# An antibody interface with an Rrf2 family regulator

The target is an Rrf2 family transcriptional regulator from Spirochaetota, possibly represented here by a single domain. Its binding site combines helices and loops, mixing charged and polar side chains with hydrophobic patches.

Target sequence: MKMKLSTRTRYGLRMLIALAKKFNQGPYQISEISRLEEISEKYLGQISIILRNNGIIESTRGSQGGFYLTKDPALLNLKDIVEILEGDISLVSCSDINGECNRTSQCVTKDIWEEVNNAIKSTLSKYTLQDIVDLSNTKDGEMFYI

Starting antibody Fv: VH: QVQLQQPGTDLVKPGASVKLSCKASGYTITERAMHWVKQRPGQGLEWIGNIIPRLDITNQNEKFKNKATLTVDKSSSTAYMHLSSLTSEDSAVYYCAITAGNEIYWGQGTTLTVSS VL: DIVMTQSQKFMSTSVGDRVSVTCKASQNIYSDLAWYQQKPGQSPKALIYSASTRASGVPDRFTGSGSGTDFTLTISDVQSEDLTEYFCEQTLDDPKTFGGGTKLEIK

Predicted structure:
């Protein structure tokens, strides 16, 4: 079984980490984020629509437009961020997996996948965006494909 | 208002240990990494390290790896730095500091004197 | 470790003058540089983040510039309270490191 975060979620997290490092330092120019994170300005614009619609960021107008966080990164839970970017964190439902279990109320594998989903959500809920910023300042390794 | 409260002075003998405190108020101590900085008289500033209180993870300057141990007591909102095997080289002002947005908040500093 | 060098330990100036304090990094730190002011007996006070962004409450006469390895703090219209010590700090990599300081004195 192969599980990967979407490109939108990976790049969205990198965008949010960059914004969090500059929190309350004014708008962060799209071109600068694009250069530093190696994400196209067009794709950053697409991600920003999702984040702005959920009240996480705002933007400024003009050719020197930029983004900024609307909330302190210490108040932004990683589970909430991932759910905004990825959608509902759900591996499978019994009826969706394969048709192997036509009796969802009696499907034993459903209980196993719910336990895994809950573990994923529980793990993500331990972190704030500020925690991730602080970790990135102390580690050299990659975080997933971010 | 964010404040970091440190005792003003401490006098200790060579070879002893000391535990320096930094009490946080005006924010929840688990929100941000707590940094510690050393300043010897007439010299520049040296970053000792930090602790990420929510995760109980420390990152320290290798120079201070065997000298300083960083901890946080979440219930008292107090960060601690334990300095061991004190010598005259450890006589300095020690600051705690955090970054919140575009602000850095510093404690007032504790002046540690190591003297026989 | 990234070495931060402030080549002038002392600089003489007069109230009303324009003075520039320099800081050089031993390697590219992009714009990850902060400037601090420290008055005698006080903790450091942040002036500039990210090479050029003024901290809250810092007067417009303080400007930061530069990127890469060469950075400058410029004080226009120097005031008497500005005659104190200034440090740069690289914020790119651990360990964070500071320059040795530059003290502004009355000429």
């Amino acid at each position: 079984m192969k599980m990967k975060l979407s490109t939108r979620t990976r790049y969205g997290l990198r965008m949010l980490i960059a914004l969090a490092k500059k929190f309350n330092q004014g708008p962060y120019q799209i071109s600068e984020i694009s250069r530093l994170e190696e994400i196209s300005e067009k794709y950053l614009g697409q991600i920003s629509i999702i984040l702005r619609n959920n009240g996480i960021i705002e933007s400024t107008r003009g050719s020197q437009g930029g983004f900024y966080l609307t909330k302190d990164p210490a108040l932004l839970n990683l589970k909430d961020i991932v759910e905004i970017l990825e959608g509902d964190i759900s591996l499978v439902s019994c009826s969706d997996i394969n048709g192997e279990c036509n009796r969802t109320s009696q499907c034993v594998t459903k209980d196993i996948w719910e336990e895994v989903n809950n573990a994923i959500k529980s793990t993500l809920s331990k972190y704030t965006l500020q925690d991730i910023v602080d970790l990135s300042n102390t580690k050299d390794g990659e975080m997933f494909y971010i | 208002q964010v404040q970091l409260q440190q005792p003003g002075t401490d006098l200790v003998k060579p070879g002893a240990s000391v535990k320096l405190s930094c009490k946080a108020s005006g924010y929840t101590i688990t929100e941000r990494a707590m940094h510690w900085v050393k300043q010897r008289p007439g010299q520049g500033l040296e970053w000792i390290g930090n602790i990420i209180p929510r995760l109980d993870i420390t990152n320290q300057n290798e120079k201070f790896k065997n000298k300083a141990t960083l901890t946080v007591d979440k219930s008292s909102s107090t960060a601690y730095m334990h300095l061991s095997s004190l010598t005259s080289e450890d006589s300095a002002v020690y600051y705690c500091a955090i970054t919140a947005g575009n602000e850095i908040y510093w404690g007032q500093g504790t002046t540690l004197t190591v003297s026989s | 470790d990234i070495v931060m060098t402030q080549s002038q330990k002392f600089m003489s100036t007069s109230v009303g003058d324009r003075v520039s304090v320099t800081c050089k990094a031993s390697q590219n730190i992009y714009s990850d540089l902060a400037w601090y002011q420290q008055k005698p007996g006080q903790s450091p006070k942040a002036l500039i983040y990210s090479a050029s962004t003024r901290a809250s409450g810092v007067p417009d006469r303080f400007t930061g510039s530069g990127s890469g390895t060469d950075f400058t703090l410029t004080i226009s219209d120097v005031q008497s309270e500005d005659l104190t010590e200034y440090f740069c700090e690289q914020t790119l990599d651990d360990p964070k490191t500071f320059g040795g300081g530059t003290k502004l004195e009355i000429k």

All structures and binding effects described here come from computer prediction, with none measured in the laboratory. Antibody residues are marked HC (heavy chain) or LC (light chain), while unmarked residues belong to the target. Numbering runs sequentially along each chain rather than following an antibody scheme. Each variant is built on, and compared with, the baseline, meaning the best design so far.

## Heavy-chain loops and their surroundings

HC p.Arg32His replaces a CDR-H1 arginine that forms a salt bridge with Asp72 and a hydrogen bond with Gln130. The variant comes out far behind in the prediction, and the model cannot place it reliably. Histidine is shorter and mostly uncharged, so it probably cannot sustain the salt bridge.

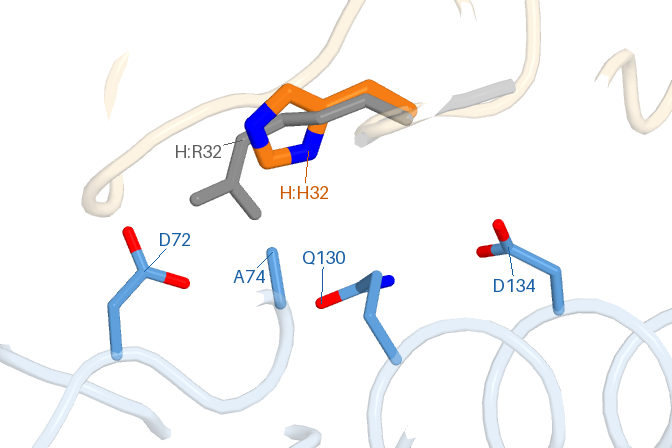
HC p.Arg32His beside Asp72 and Gln130, with the old side chain gray, the new one orange and target residues blue. The close-ups each come from a single predicted structure, whose polar contacts are dashed; the description keeps to bonds found in a majority of the models.

In HC p.Thr30Phe + HC p.Asn102Leu, the original threonine grazes Asp131, while the CDR-H3 asparagine hydrogen-bonds to the Asn24 backbone and rests against Gln25. Predicted affinity is much lower, with no dependable binding geometry. Leucine cannot supply that side-chain hydrogen bond and phenylalanine adds bulk near an acid, so either could be responsible.

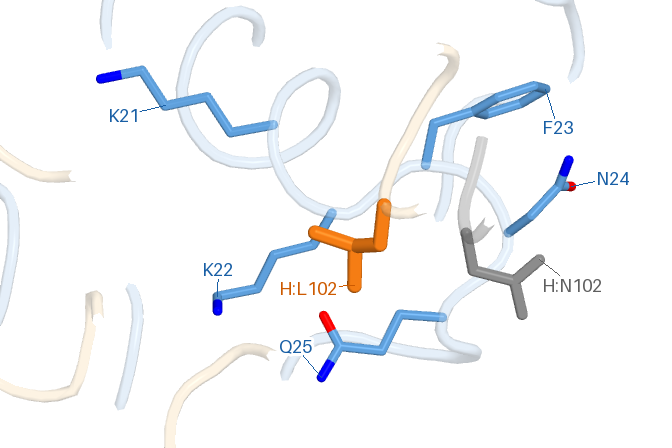
HC p.Asn102Leu near Asn24 and Gln25.

HC p.Arg32Lys + HC p.Asn50Ser alters the partner of Asp72 and Gln130, along with a CDR-H2 residue that only brushes Thr138. This pair ranks far worse and finds no trustworthy placement. Lysine keeps the charge, so together with the histidine result this suggests a need for arginine's reach and guanidinium group, although the serine may contribute.

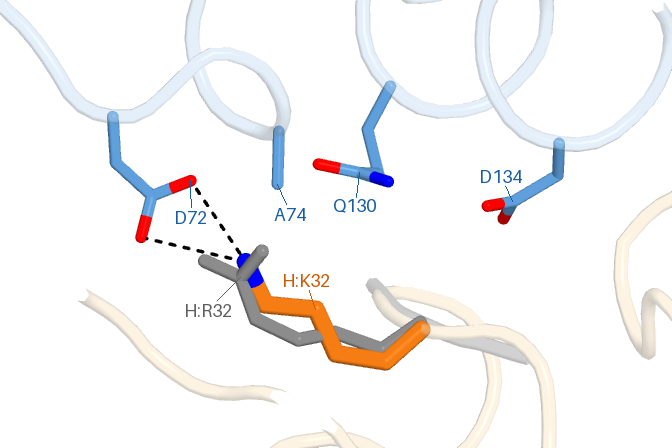
HC p.Arg32Lys with Asp72 and Gln130.

HC p.Glu31Val + HC p.Ile57Phe changes residues lying against Ala74 and Leu135, respectively. The prediction puts it far behind, leaving its orientation uncertain. Valine removes a charge and phenylalanine may crowd Leu135, but their effects cannot be separated.

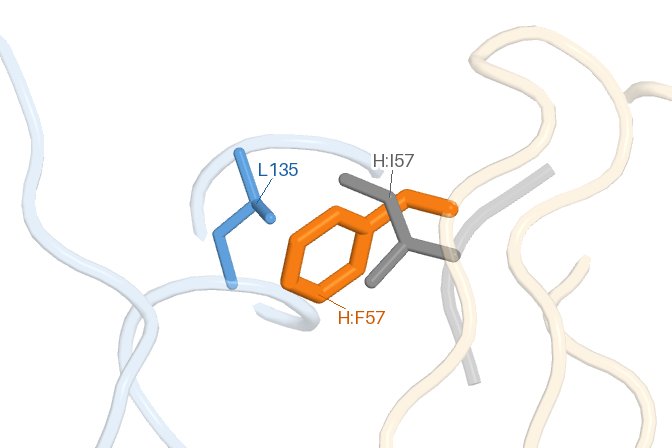
HC p.Ile57Phe next to Leu135.

With HC p.Ile52Glu + HC p.Asn102Asp, the swaps fall on an isoleucine nestled against Asp134 and Leu135 and on the asparagine bonded to the Asn24 backbone. Predicted affinity falls steeply, and no reliable complex emerges. Glutamate may be repelled by Asp134, while aspartate lacks asparagine's hydrogen-bond donor.

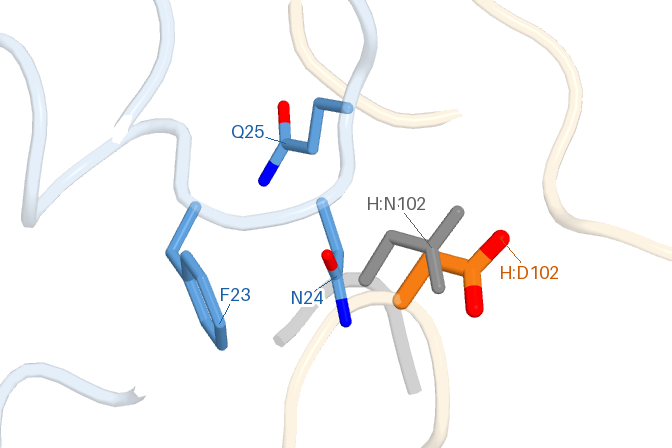
HC p.Ile52Glu's companion swap, HC p.Asn102Asp, laid onto the baseline pose near Asn24 and Gln25.

HC p.Ile52Trp + LC p.Asp32Tyr changes the same isoleucine over Asp134 and Leu135, plus a CDR-L1 aspartate with no persistent target contact. The variant ranks far worse and cannot be positioned with confidence. Both replacements of HC Ile52 are consistent with a space suited to a compact hydrophobic side chain, though neither is tested alone.

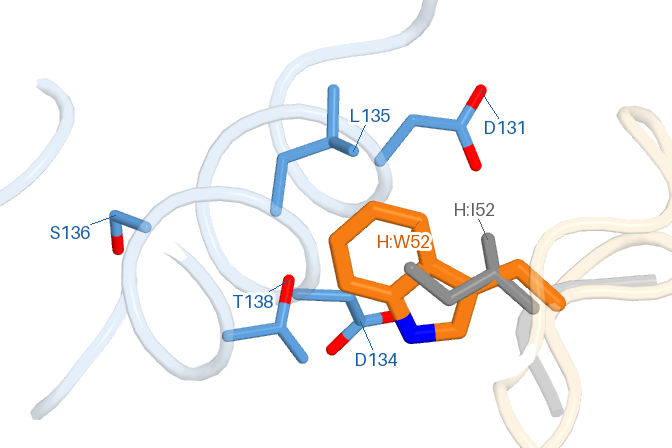
HC p.Ile52Trp laid onto the baseline pose beside Asp134 and Leu135.

In HC p.Arg54Tyr + HC p.Asn59Thr, the outgoing arginine lies along Asp131 and forms a salt bridge with it, and the asparagine meets Thr138. This design comes out far behind in the prediction, its binding mode unresolved. Losing the charge pair is a plausible cause, but the shorter threonine could also matter.

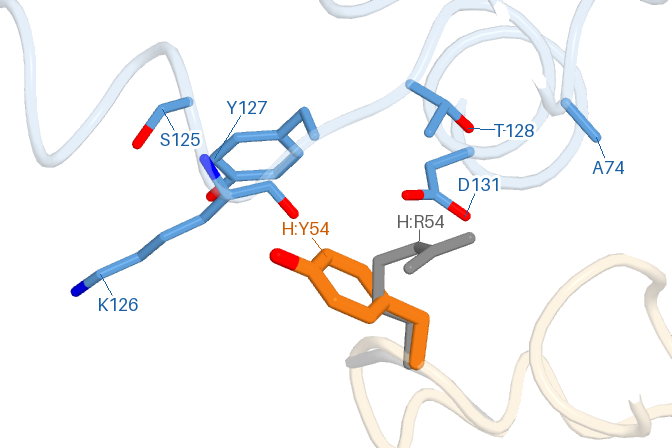
HC p.Arg54Tyr laid onto the baseline pose near Asp131 and Thr128.

HC p.Ala33Leu + LC p.Asp94Asn replaces an alanine that sits against Asp134 and hydrogen-bonds to it through the backbone, and a CDR-L3 aspartate that skims Asn137 and Thr138. It ranks worse, without a credible docking arrangement. Leucine may obstruct the close approach that the backbone bond requires, though the lost LC charge remains another explanation.

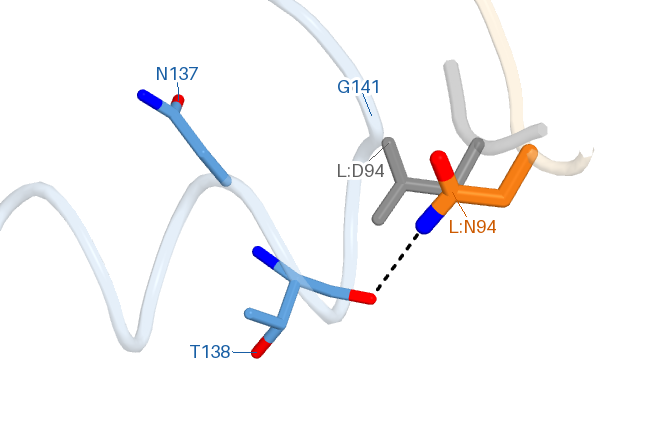
LC p.Asp94Asn near Asn137 and Thr138.

## The first and third loops of both chains

HC p.Glu31Asp + LC p.Ser31Asn shortens the acid resting on Ala74 and replaces a serine with no lasting target contact. Predicted affinity is higher, and both swaps enter the baseline. HC Asp31 still meets Ala74, while LC Asn31 just reaches Lys22. The pose shifts, and HC Asn102 loses its contact with Gln25. These small changes do not clearly explain the gain, which may reflect a better overall fit.

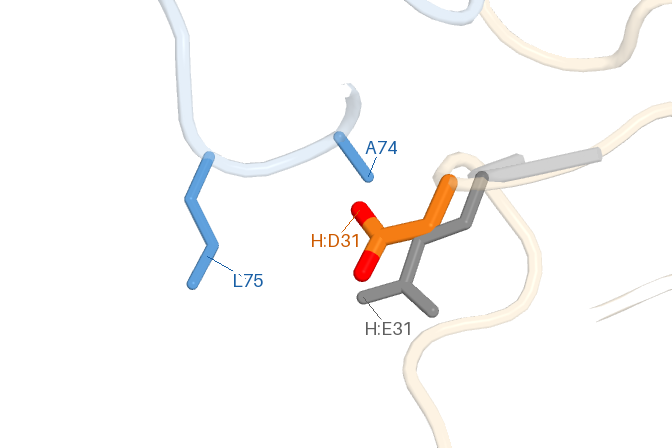
HC p.Glu31Asp beside Ala74 and Leu75.

HC p.Asn102Gly + LC p.Asp93Ser removes a side chain that now lies against Asn24 and bonds to its backbone, along with an acid that grazes Lys139. The pair comes out ahead in the prediction and is carried forward. HC Gly102 makes a backbone hydrogen bond to Tyr145, HC Gly101 gains one to Asn24, and LC Thr53 settles against Gln25. LC Ser93 only brushes Gly141. Glycine may let CDR-H3 bind through its main chain, an option the earlier leucine and aspartate would not offer so freely, but the credit belongs to the pair.

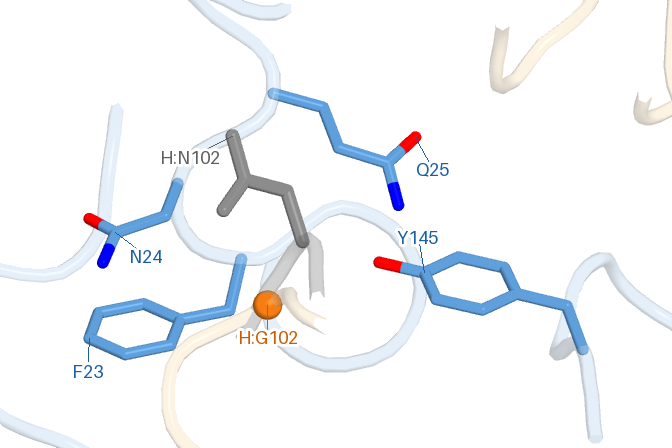
HC p.Asn102Gly with Asn24, Gln25 and Tyr145.

In HC p.Asn50Gln + LC p.Leu92Asn, the original asparagine now has no stable contact, and the leucine lightly meets Gly141 and Glu142. Predicted affinity is essentially unchanged, so the baseline stands. In a shifted pose, HC Gln50 bonds to the Asp134 backbone and HC Arg32 leans on Gln130, while LC Asn92 makes no consistent contact. The added hydrogen bond may merely repay the cost of removing water from its partners.

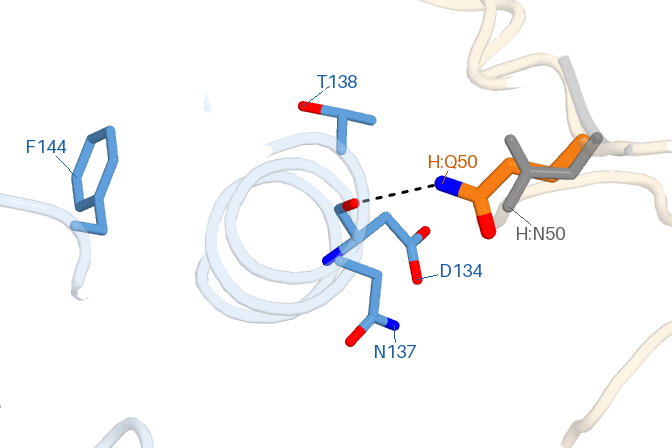
HC p.Asn50Gln near Asp134 and Thr138.

HC p.Gly102Arg + LC p.Leu92Lys puts positive charges in place of the glycine bonded to Tyr145 and the leucine skimming Gly141 and Glu142. The variant ranks far worse. HC Arg102 keeps the backbone bond and reaches Gln25, LC Lys92 grazes Asp140 through Glu142, and HC Arg32 gains a hydrogen bond to Gln130. However, the HC Gly101 bond to Asn24 disappears, as do the LC Tyr49 contact with Gln25 and a baseline salt bridge between LC Asp32 and Lys22. A large side chain on CDR-H3 may disturb this whole corner, although the lysine could share the blame.

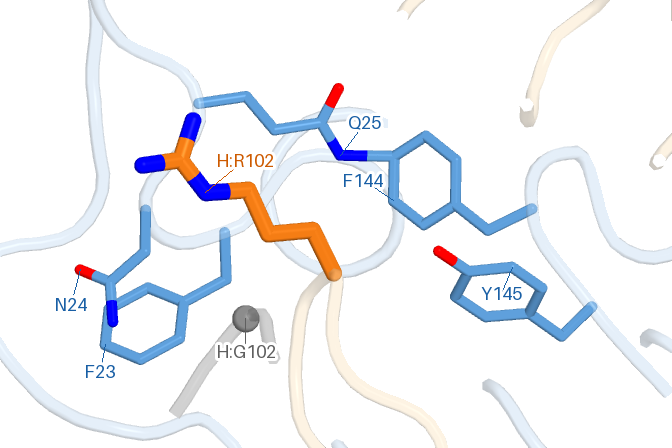
HC p.Gly102Arg among Asn24, Gln25 and Tyr145.

## Around Lys22 and Asn137

LC p.Ser50Asn + LC p.Leu92Asn replaces a CDR-L2 serine hydrogen-bonded to Lys22 and Gln25, and again the leucine at the edge of Gly141 and Glu142. It ranks about level and is not retained. LC Asn50 bonds only to Gln25, and LC Asn92 has no regular partner. The LC Asp32 salt bridge and the LC Thr53 contact with Gln25 vanish, while HC Arg32 comes to rest on Gln130. Losing that salt bridge therefore need not lower predicted affinity.

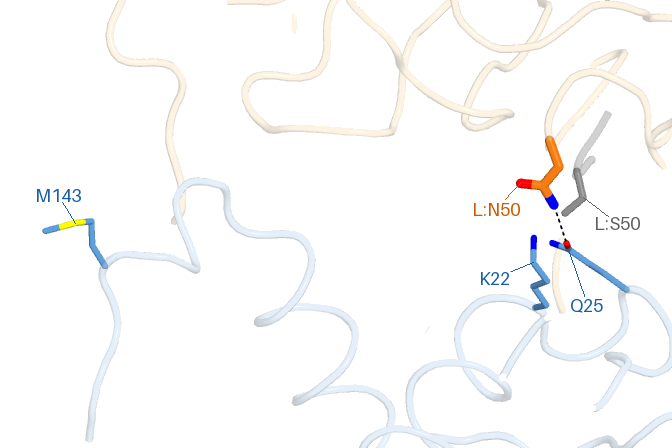
LC p.Ser50Asn beside Lys22 and Gln25.

LC p.Lys96Arg changes a CDR-L3 lysine in marginal contact with Asn137 and Phe144. This single swap ranks better and joins the baseline. The arginine only brushes Asn137, but the pose shifts, with HC Arg32 settling against Gln130 and LC Tyr49 leaving Gln25. The gain is attributable to this swap, yet its direct contacts do not explain it, so an indirect effect on how the antibody sits seems likely.

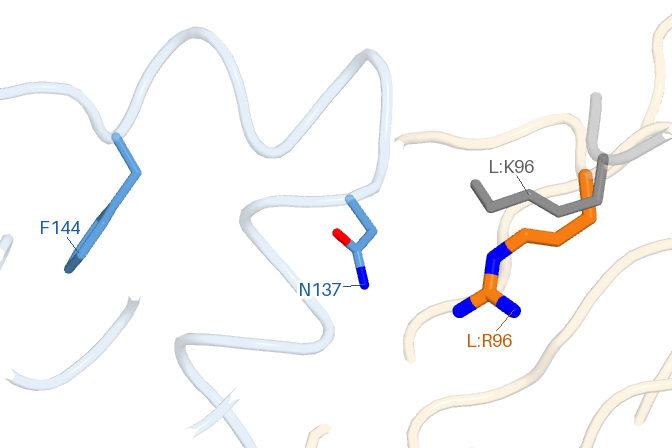
LC p.Lys96Arg near Asn137 and Phe144.

HC p.Asp31Tyr + LC p.Asn31Asp replaces the acid against Ala74 and the asparagine now hydrogen-bonded to Lys22. Predicted affinity is lower. HC Tyr31 covers both Ala74 and Leu75, HC Arg54 gains contact with Thr128, and HC Leu55 with Asp131. LC Asp31 forms a salt bridge to Lys22, but LC Asp32 loses its own, so the charge pair simply moves. Neighboring acids may compete for the lysine. Alternatively, HC position 31 may prefer an acid, which would also fit the valine result.

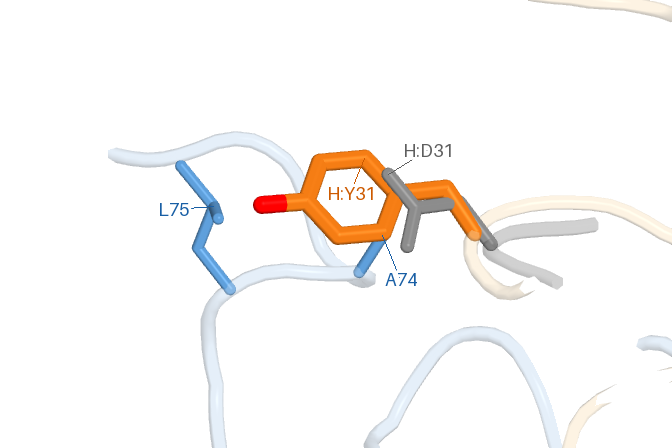
HC p.Asp31Tyr beside Ala74 and Leu75.

LC p.Ser50Asp + LC p.Asp94Lys alters the serine bonded to Lys22 and Gln25, and an aspartate that now lies against Asn137, joined backbone to backbone by a hydrogen bond. The prediction places it far behind. The pose shifts, and LC Asp50 pairs with Lys22 while LC Asn31 and LC Asp32 lose their bonds to it. LC Lys94 leaves Asn137 and only skims Thr138 and Asp140, although HC Asn59 gains a hydrogen bond to Thr138. Disrupting both light-chain anchors probably outweighs the new bonds.

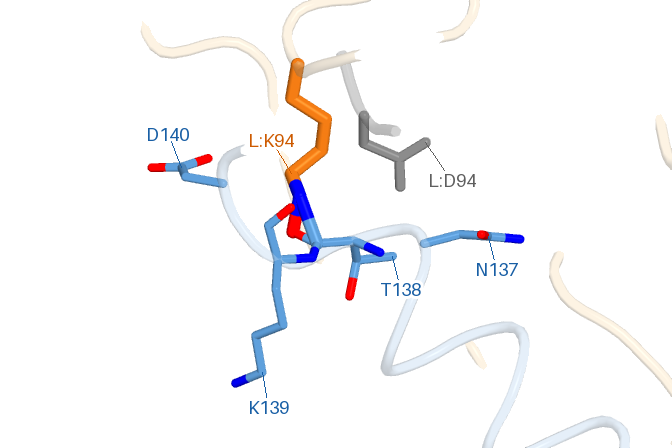
LC p.Asp94Lys near Asn137, Thr138 and Asp140.

## The interface as a whole

The best design carries HC p.Glu31Asp + HC p.Asn102Gly + LC p.Ser31Asn + LC p.Asp93Ser + LC p.Lys96Arg. It ranks far better than the starting antibody, and its modelled interface is moderately confident.

Final sequence: VH: QVQLQQPGTDLVKPGASVKLSCKASGYTITDRAMHWVKQRPGQGLEWIGNIIPRLDITNQNEKFKNKATLTVDKSSSTAYMHLSSLTSEDSAVYYCAITAGGEIYWGQGTTLTVSS VL: DIVMTQSQKFMSTSVGDRVSVTCKASQNIYNDLAWYQQKPGQSPKALIYSASTRASGVPDRFTGSGSGTDFTLTISDVQSEDLTEYFCEQTLSDPRTFGGGTKLEIK

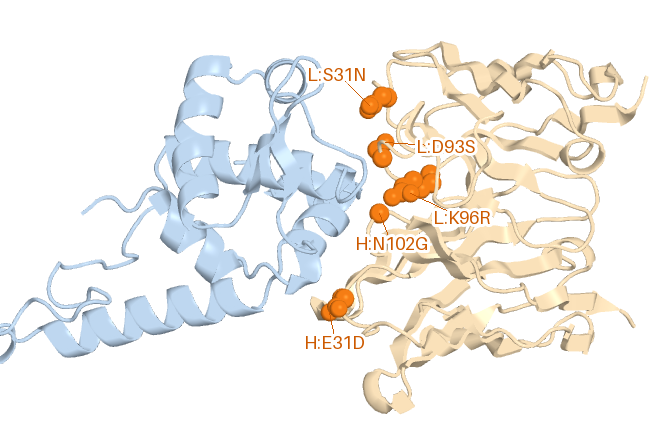
The whole final complex, with the target pale blue, the antibody pale orange and side chains that differ from the start as orange spheres.

The predictions favor a heavy chain that meets the target's acids with arginines: HC Arg32 at Asp72 and HC Arg54 at Asp131. They favor a small HC Ala33 bonding through its backbone to Asp134, and aliphatic HC Ile52 and HC Leu55 over Leu135, the latter also reaching Tyr127. HC Asp31 rests on Ala74 and HC Asn59 on Thr138, while glycines at HC 101 and 102 appear to suit a main-chain approach to Asn24.

On the light chain, the favored arrangement surrounds Lys22 with polar LC Asn31 and LC Ser50 and acidic LC Asp32. LC Tyr30 lies against Leu36, LC Asp94 holds Asn137, and arginine is preferred to lysine at LC 96.

The predictions discourage replacing the heavy-chain arginines, adding bulk at HC 33, 52 or 102, placing an acid at HC 52, and crowding more acids around Lys22. Most of these cautions rest on paired swaps, so only the preferences for arginine over histidine at HC 32 and over lysine at LC 96 are isolated.